Researcher: The target is a MazG-like NTP pyrophosphohydrolase domain from Deinococcus. What is its site like?

Modeller: It is a helical face with loops at both ends, mixing small, hydrophobic and charged residues. All structures and binding outcomes here are computed predictions, not experimental measurements.

Researcher: The target sequence is: MTLKDLAQAIQQEFALHADPATRVLDITSEAGELAKAVLKSTQYGSRPFTVTDNFREELGDTLFALLVLCAETGVDPDEALEQVRQKLRIRLQQKQDLGSGQ

The starting design, a 93-residue minibinder, is: SDDDDDDDDVDPNDPTPAGVRRRQRKAGLRVLKLFRARLLGYKAMVQDPVYSEETHAKARSLMKKNMADMDEIAAEVPKDGEDEYINSLLRID

Predicted complex (target, then binder):
């Protein structure tokens, strides 16, 4: 199952409809929950990070909101990710070429 | 001066209770300041008529949650009594 198929299934299963401005607000909220989850997991930086049930849940909520935004806007998440991967590969090669040209 | 420059003077390996409290305060204040910036963004969206009523309602709901989260973090950050800097971060006038 592609990410596009999963996003469409999620949107249909829960009858989710919001304009992009509203849906992006969900994403900002879930990013905040992740930040809190890291603070709690590390006891405010006093202990090493571990994957807690809370962190796992908030990460899932974030992924869910991103997929719903893709379905609602008609963006293919598999294609969008591939385009970013290709851009980053090019940037990595350019940095290696410049560094080796000393 | 820049807060990052001041943070560079903190010993990240200080195992004493005071050292641990300074690291915990640093970590909490970073997230508190990020939540404050986000709160101001929600407020600006609520005040902007270009957004739908659905968006305004969501932003108002998230403002309430954001303020509650900031109160929680502010309460958990190590401090000695009244903390004017933290109190200033909680005010959004």
């Amino acid at each position: 199952m592609t990410l596009k198929d999963l996003a469409q299934a999620i949107q249909q299963e829960f009858a989710l409809h919001a304009d992009p401005a509203t849906r992006v607000l969900d994403i900002t909220s879930e990013a905040g929950e992740l930040a809190k989850a890291v603070l709690k997991s590390t006891q405010y930086g006093s202990r090493p990070f571990t994957v807690t049930d809370n962190f796992r849940e908030e990460l899932g909520d974030t992924l869910f909101a991103l997929l719903v935004l893709c379905a609602e806007t008609g963006v293919d998440p598999d294609e969008a990710l591939e385009q970013v991967r290709q851009k980053l590969r090019i940037r990595l090669q350019q940095k290696q070429d410049l560094g080796s040209g000393q | 001066s820049d807060d990052d420059d001041d943070d560079d003077d903190v010993d990240p390996n200080d195992p004493t209770p005071a050292g641990v409290r300074r690291r915990q305060r640093k970590a909490g204040l970073r997230v508190l300041k990020l939540f404050r910036a986000r709160l101001l963004g929600y407020k600006a969206m609520v005040q902007d008529p270009v957004y739908s009523e659905e968006t305004h309602a969501k932003a108002r709901s998230l403002m309430k949650k954001n303020m509650a989260d900031m109160d929680e973090i502010a309460a958990e950050v190590p401090k000695d009594g009244e903390d004017e800097y933290i109190n200033s971060l909680l005010r959004i006038d």

Each variant puts substitutions into the incumbent, the best binder so far. What do Lys58Arg and Glu72Tyr do in its second helix?

Modeller: Together they are predicted to be neutral. Arg58 copies lysine, packing against target Thr22 and Leu25 and pairing with Asp26. Tyr72 gives up salt bridges to target Lys36 and Lys40, which suggests those are dispensable. The starting design stays.

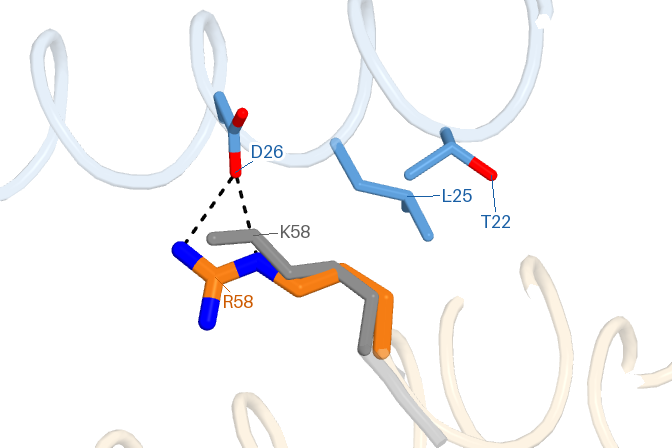
Lys58Arg near target Thr22, Leu25 and Asp26, with the old side chain gray, the new one orange and target residues blue. Dashes in these pictures mark polar contacts in a single prediction; the description keeps to bonds found in a majority of the models.

Researcher: What about Ile73Ala, in the same helix?

Modeller: It is predicted to destabilize the complex severely, so it is dropped. Ile73 rests against target Leu39 and Tyr44, whereas the variant has no reliable binding pose. Alanine is probably too short to cover that hydrophobic patch.

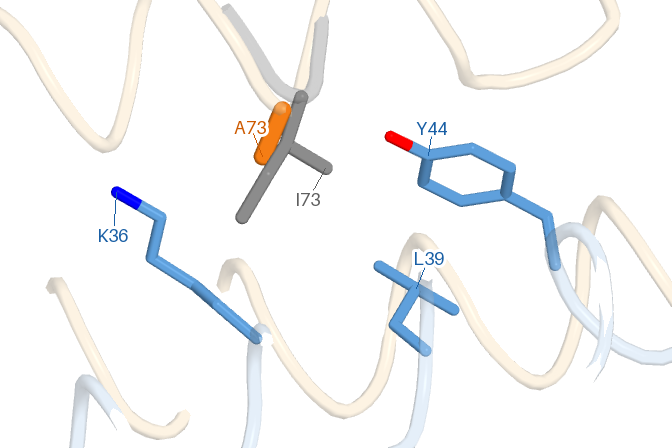
Ile73Ala with target Lys36, Leu39 and Tyr44.

Researcher: And Ile73Leu, with Phe35Tyr in the first helix?

Modeller: That pair is predicted to impair binding and is not kept. Leu73 shifts from target Leu39 and Tyr44 to Lys36. Tyr35 adds a hydrogen bond to the target's Gly32 backbone but loses phenylalanine's contact with Lys36. Disturbed packing at either position could be responsible.

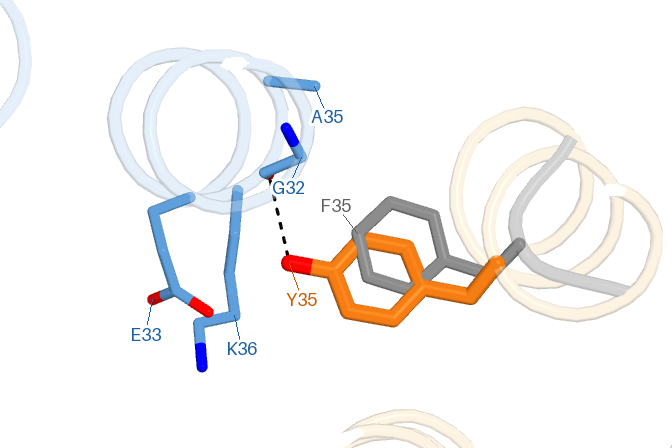
Phe35Tyr with target Gly32, Glu33, Ala35 and Lys36.

Researcher: How do Asp2Glu, in the opening loop, and Arg23Ile, in the first helix, fare?

Modeller: They are predicted to improve binding, making this the incumbent. Position 2 has no lasting target contact either way. Arg23 only grazes target Tyr44 and Gly45, while Ile23 settles against Gly45. Glycine leaves backbone exposed for a nonpolar group to cover, a plausible explanation, though neither substitution appears alone.

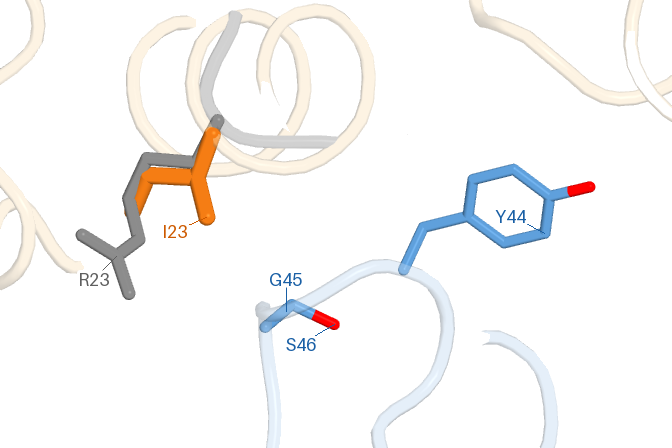
Arg23Ile beside target Tyr44, Gly45 and Ser46.

Researcher: What comes of Gly28Ile and Val31Phe in the first helix?

Modeller: The added bulk is predicted to be harmless, with no gain, so the incumbent stands. Ile28 reaches target Tyr44, and Phe31 extends valine's Leu39 contact to Ala35 and Lys36. However, binder Phe35 and Asp69 stop packing against Lys36, so gains and losses may cancel.

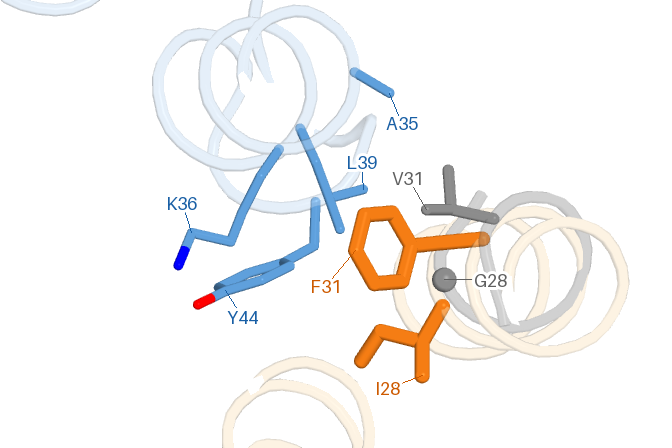
Val31Phe and Gly28Ile with target Ala35, Lys36, Leu39 and Tyr44.

Researcher: Take Tyr42Glu, in the first helix, with Val77Arg, just beyond the second.

Modeller: This variant is predicted to be strongly deleterious and is discarded. Tyr42 covers target Leu25 and hydrogen-bonds to Thr28; glutamate scarcely reaches Leu25 and loses the bond. Arg77 gains contact with target Tyr44. Trading a ring for a charge beside leucine is the likelier cause, but the two effects are not separated.

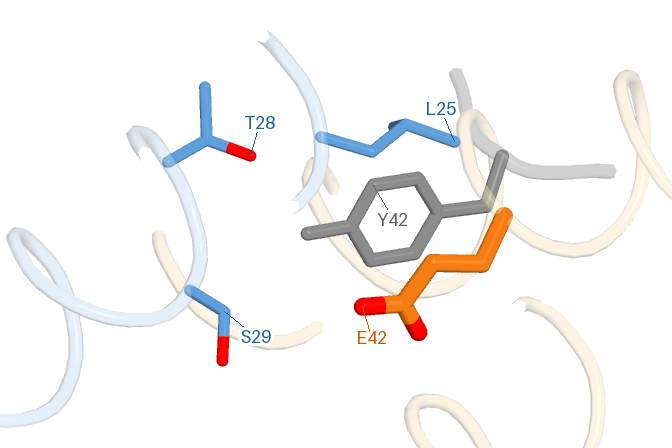
Tyr42Glu with target Leu25, Thr28 and Ser29.

Researcher: What about Leu62Met and Glu76Asp, both in the second helix?

Modeller: They are predicted to be harmful, and the incumbent remains. Asp76 preserves glutamate's salt bridge to target Lys40 and hydrogen bond to Tyr44. Met62, though, only brushes target Leu25 and Ser29, where leucine sits firmly. That looser fit may account for the result.

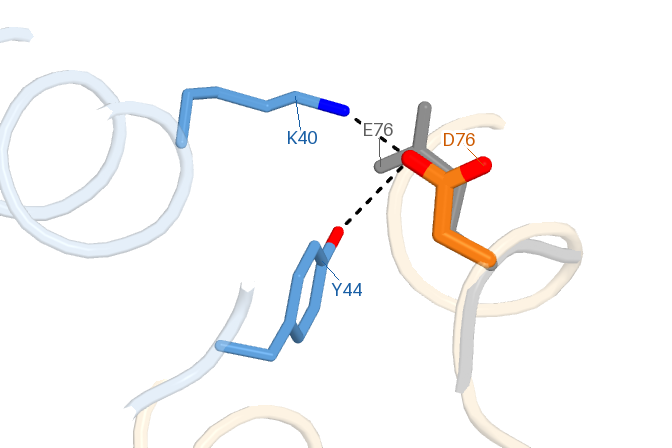
Glu76Asp with target Lys40 and Tyr44.

Researcher: And Glu76Gly alone?

Modeller: It is predicted to leave binding about the same and is not adopted. The side-chain links to target Lys40 and Tyr44 disappear, but the backbone of binder Ile73 now hydrogen-bonds to Tyr44, and binder Glu72 packs against Lys40. Neighbours seem able to compensate.

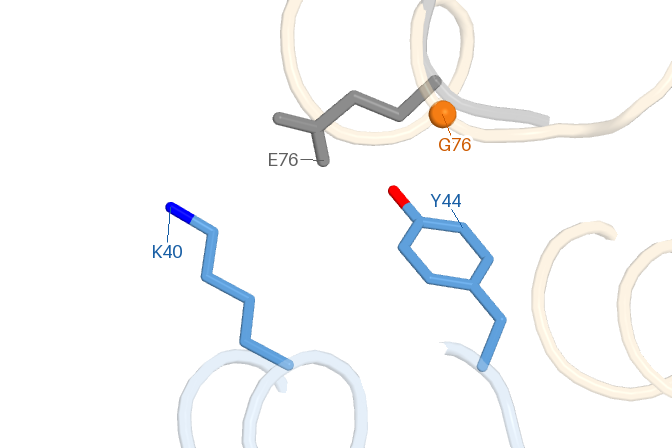
Glu76Gly with target Lys40 and Tyr44.

Researcher: What if Glu72Asp comes with Glu76Leu?

Modeller: The combination is predicted to be neutral, so nothing is carried forward. Both positions lose their salt bridges to target lysines, while Leu76 still lies against target Tyr44. Exposed ion pairs compete with water, which may be why they matter little here.

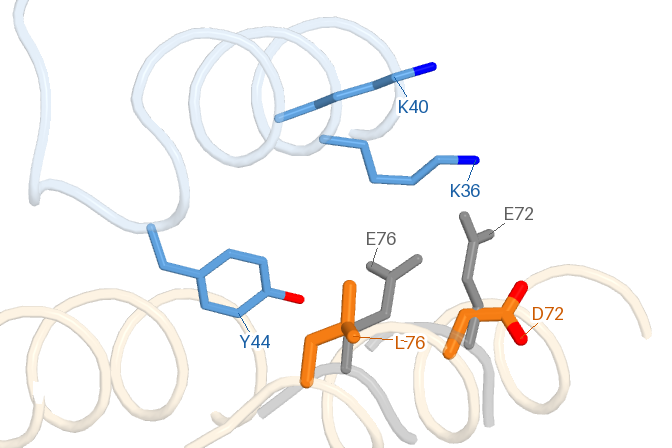
Glu76Leu and Glu72Asp with target Lys36, Lys40 and Tyr44.

Researcher: How does Arg38Asn do, in the first helix?

Modeller: It is predicted to stabilize the complex and becomes the incumbent. Arginine's hydrogen bond to the backbone of target Thr28 gives way to asparagine resting against that residue. Binder Tyr42 now packs against Thr28 and moves its hydrogen bond to the Ser29 backbone, while binder Val31 reaches target Ala35. The shorter side chain may let its neighbours seat better.

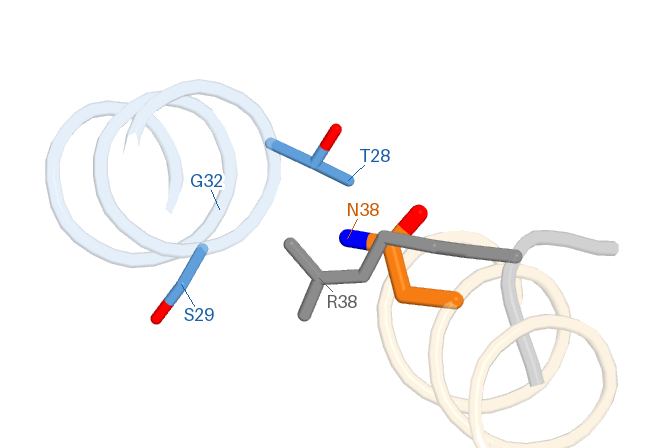
Arg38Asn with target Thr28, Ser29 and Gly32.

Researcher: And Gln24Gly with Phe35Met, along that helix?

Modeller: They are predicted to impair binding and are set aside. Gln24 hydrogen-bonds to target Ser46 and the Gln43 backbone; glycine does neither, and binder Ile23 and Ala27 also lose their hold on that loop. Met35 keeps target Gly32 but loses Lys36. Either substitution could contribute.

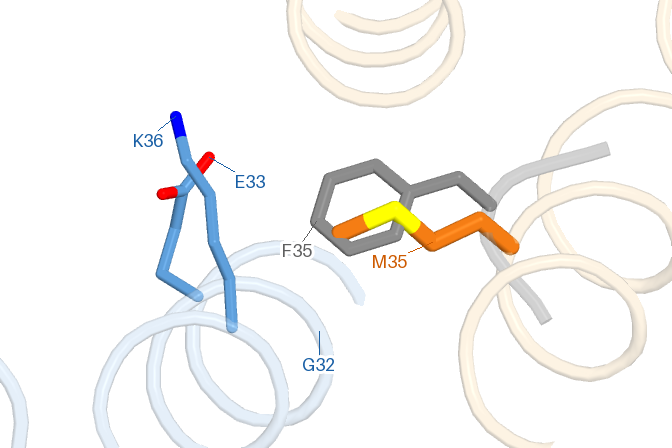
Phe35Met with target Gly32, Glu33 and Lys36.

Researcher: What happens with Gly28His and Leu62Val, one in each helix?

Modeller: The pair is predicted to be very harmful, leaving the incumbent in place. His28 gains contact with target Tyr44, while the shorter Val62 keeps Ser29 but loses Leu25. That echoes the loosening with methionine at 62, although histidine may also be a poor fit.

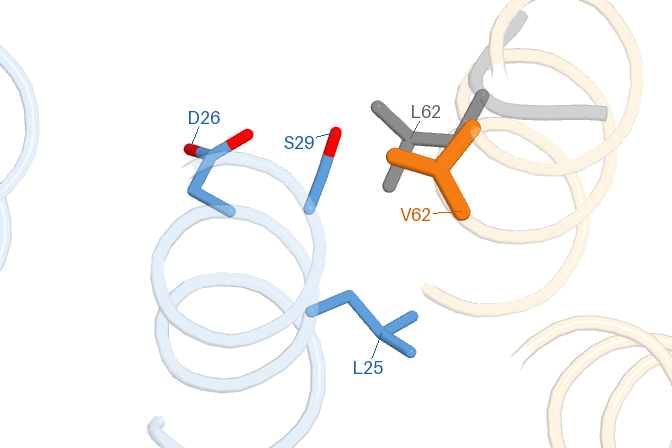
Leu62Val with target Leu25, Asp26 and Ser29.

Researcher: What about Asp7Leu, in the opening loop, with Glu76Gly?

Modeller: They are predicted to be harmless but no better, and are not retained. Neither residue at position 7 engages the target consistently. Gly76 again gives up target Lys40 and most contact with Tyr44, perhaps offset by binder Glu72 and Ile73 packing against Lys36.

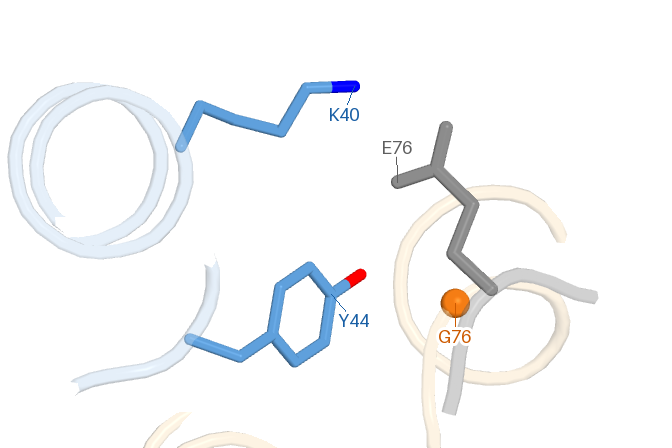
Glu76Gly alongside target Lys40 and Tyr44.

Researcher: And Met45Ile in the first helix, with Lys58Asn in the second?

Modeller: That variant is predicted to be neutral, so the incumbent holds. Ile45 meets target Leu25 as methionine does. Asn58 loses Leu25 and the salt bridge to Asp26, but hydrogen-bonds to Asp26 and the Thr22 backbone. An uncharged polar partner apparently serves too.

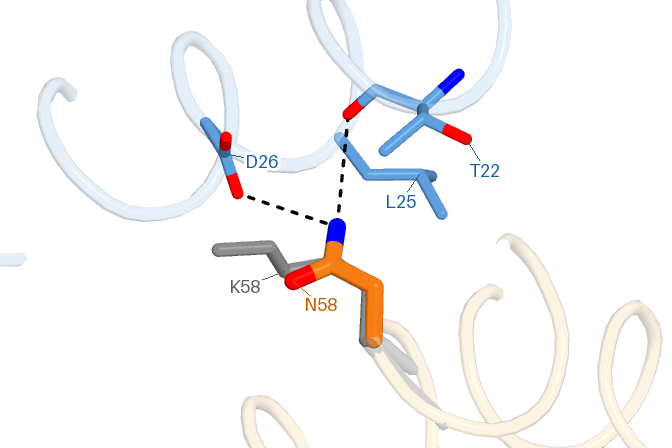
Lys58Asn with target Thr22, Leu25 and Asp26.

Researcher: How about Ala27Glu and Met45Val, both in the first helix?

Modeller: They are predicted to be beneficial and give a new incumbent. Glu27 extends alanine's contact with target Tyr44 to Gly45, without a salt bridge. Val45 retains target Leu25, and nearby binder Glu54 and Thr55 gain contacts with target Ala18 and Asp19. Wider coverage may help, but the credit cannot be divided.

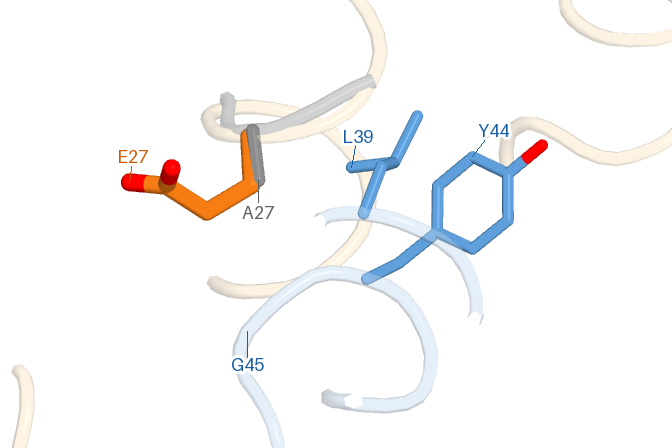
Ala27Glu with target Leu39, Tyr44 and Gly45.

Researcher: What does Ala59Gln do in the second helix?

Modeller: It is predicted to destabilize the complex greatly and is rejected. Ala59 only skims target Leu25, yet with glutamine no dependable pose emerges. That faint contact does not explain the loss; a larger polar group may crowd the interface or the binder's own core.

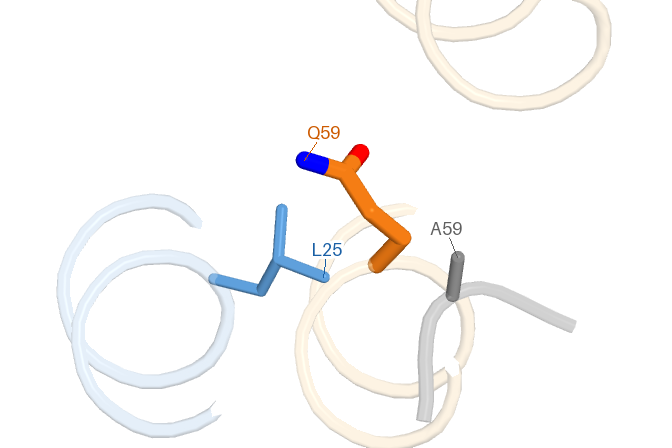
Ala59Gln near target Leu25, with the variant laid onto the earlier design's pose.

Researcher: And Glu76Gly on this incumbent?

Modeller: It is predicted to be neutral and is left out. The salt bridge to target Lys40 goes, and the backbone of binder Ile73 takes over hydrogen bonding to Tyr44, again suggesting compensation.

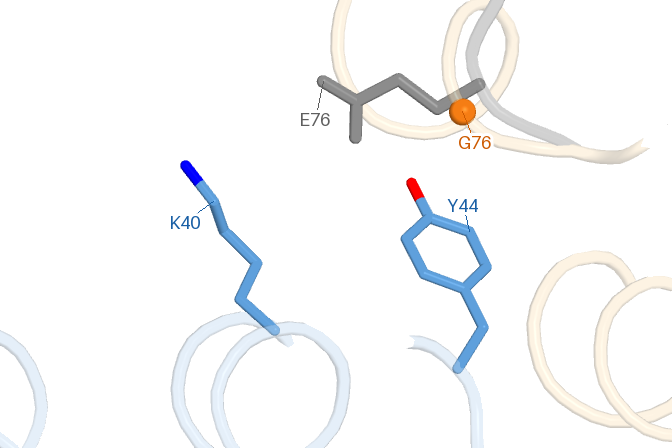
Glu76Gly next to target Lys40 and Tyr44.

Researcher: Which design is best overall?

Modeller: The one carrying Asp2Glu, Arg23Ile, Ala27Glu, Arg38Asn and Met45Val. It is predicted to bind far better than the starting design, with a confidently modelled interface.

Its sequence is: SEDDDDDDDVDPNDPTPAGVRRIQRKEGLRVLKLFRANLLGYKAVVQDPVYSEETHAKARSLMKKNMADMDEIAAEVPKDGEDEYINSLLRID

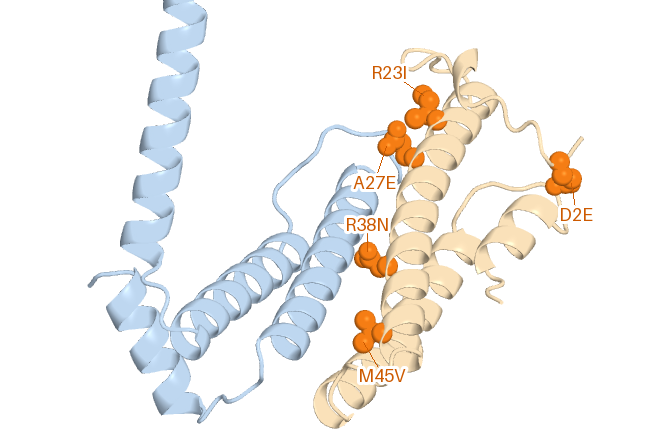
The final complex, with the target pale blue, the binder pale orange and side chains that differ from the start as orange spheres.

Researcher: What does this target want from a binder?

Modeller: The predictions favor well-fitted packing at two hydrophobic patches. Around target Leu25, they favor aromatic Tyr42, Leu62, a nonpolar residue at 45 and a small Ala59. Around target Leu39 and Tyr44, they favor Ile73, with Ile23, Glu27 and hydrogen-bonding Gln24 covering the adjoining loop. Between the patches, binder Phe35 lies over target Gly32, and position 38 does better with asparagine than arginine. Several of these preferences rest on paired substitutions and are less certain.

Charge looks more negotiable: binder position 58 accepts different polar partners for target Asp26, and the salt bridges from 72 and 76 appear optional. The predictions argue most clearly against shrinking Ile73 or putting a bulky polar residue at 59, and more tentatively against a charge at 42, replacing Leu62 or Phe35, or removing the side chain of Gln24.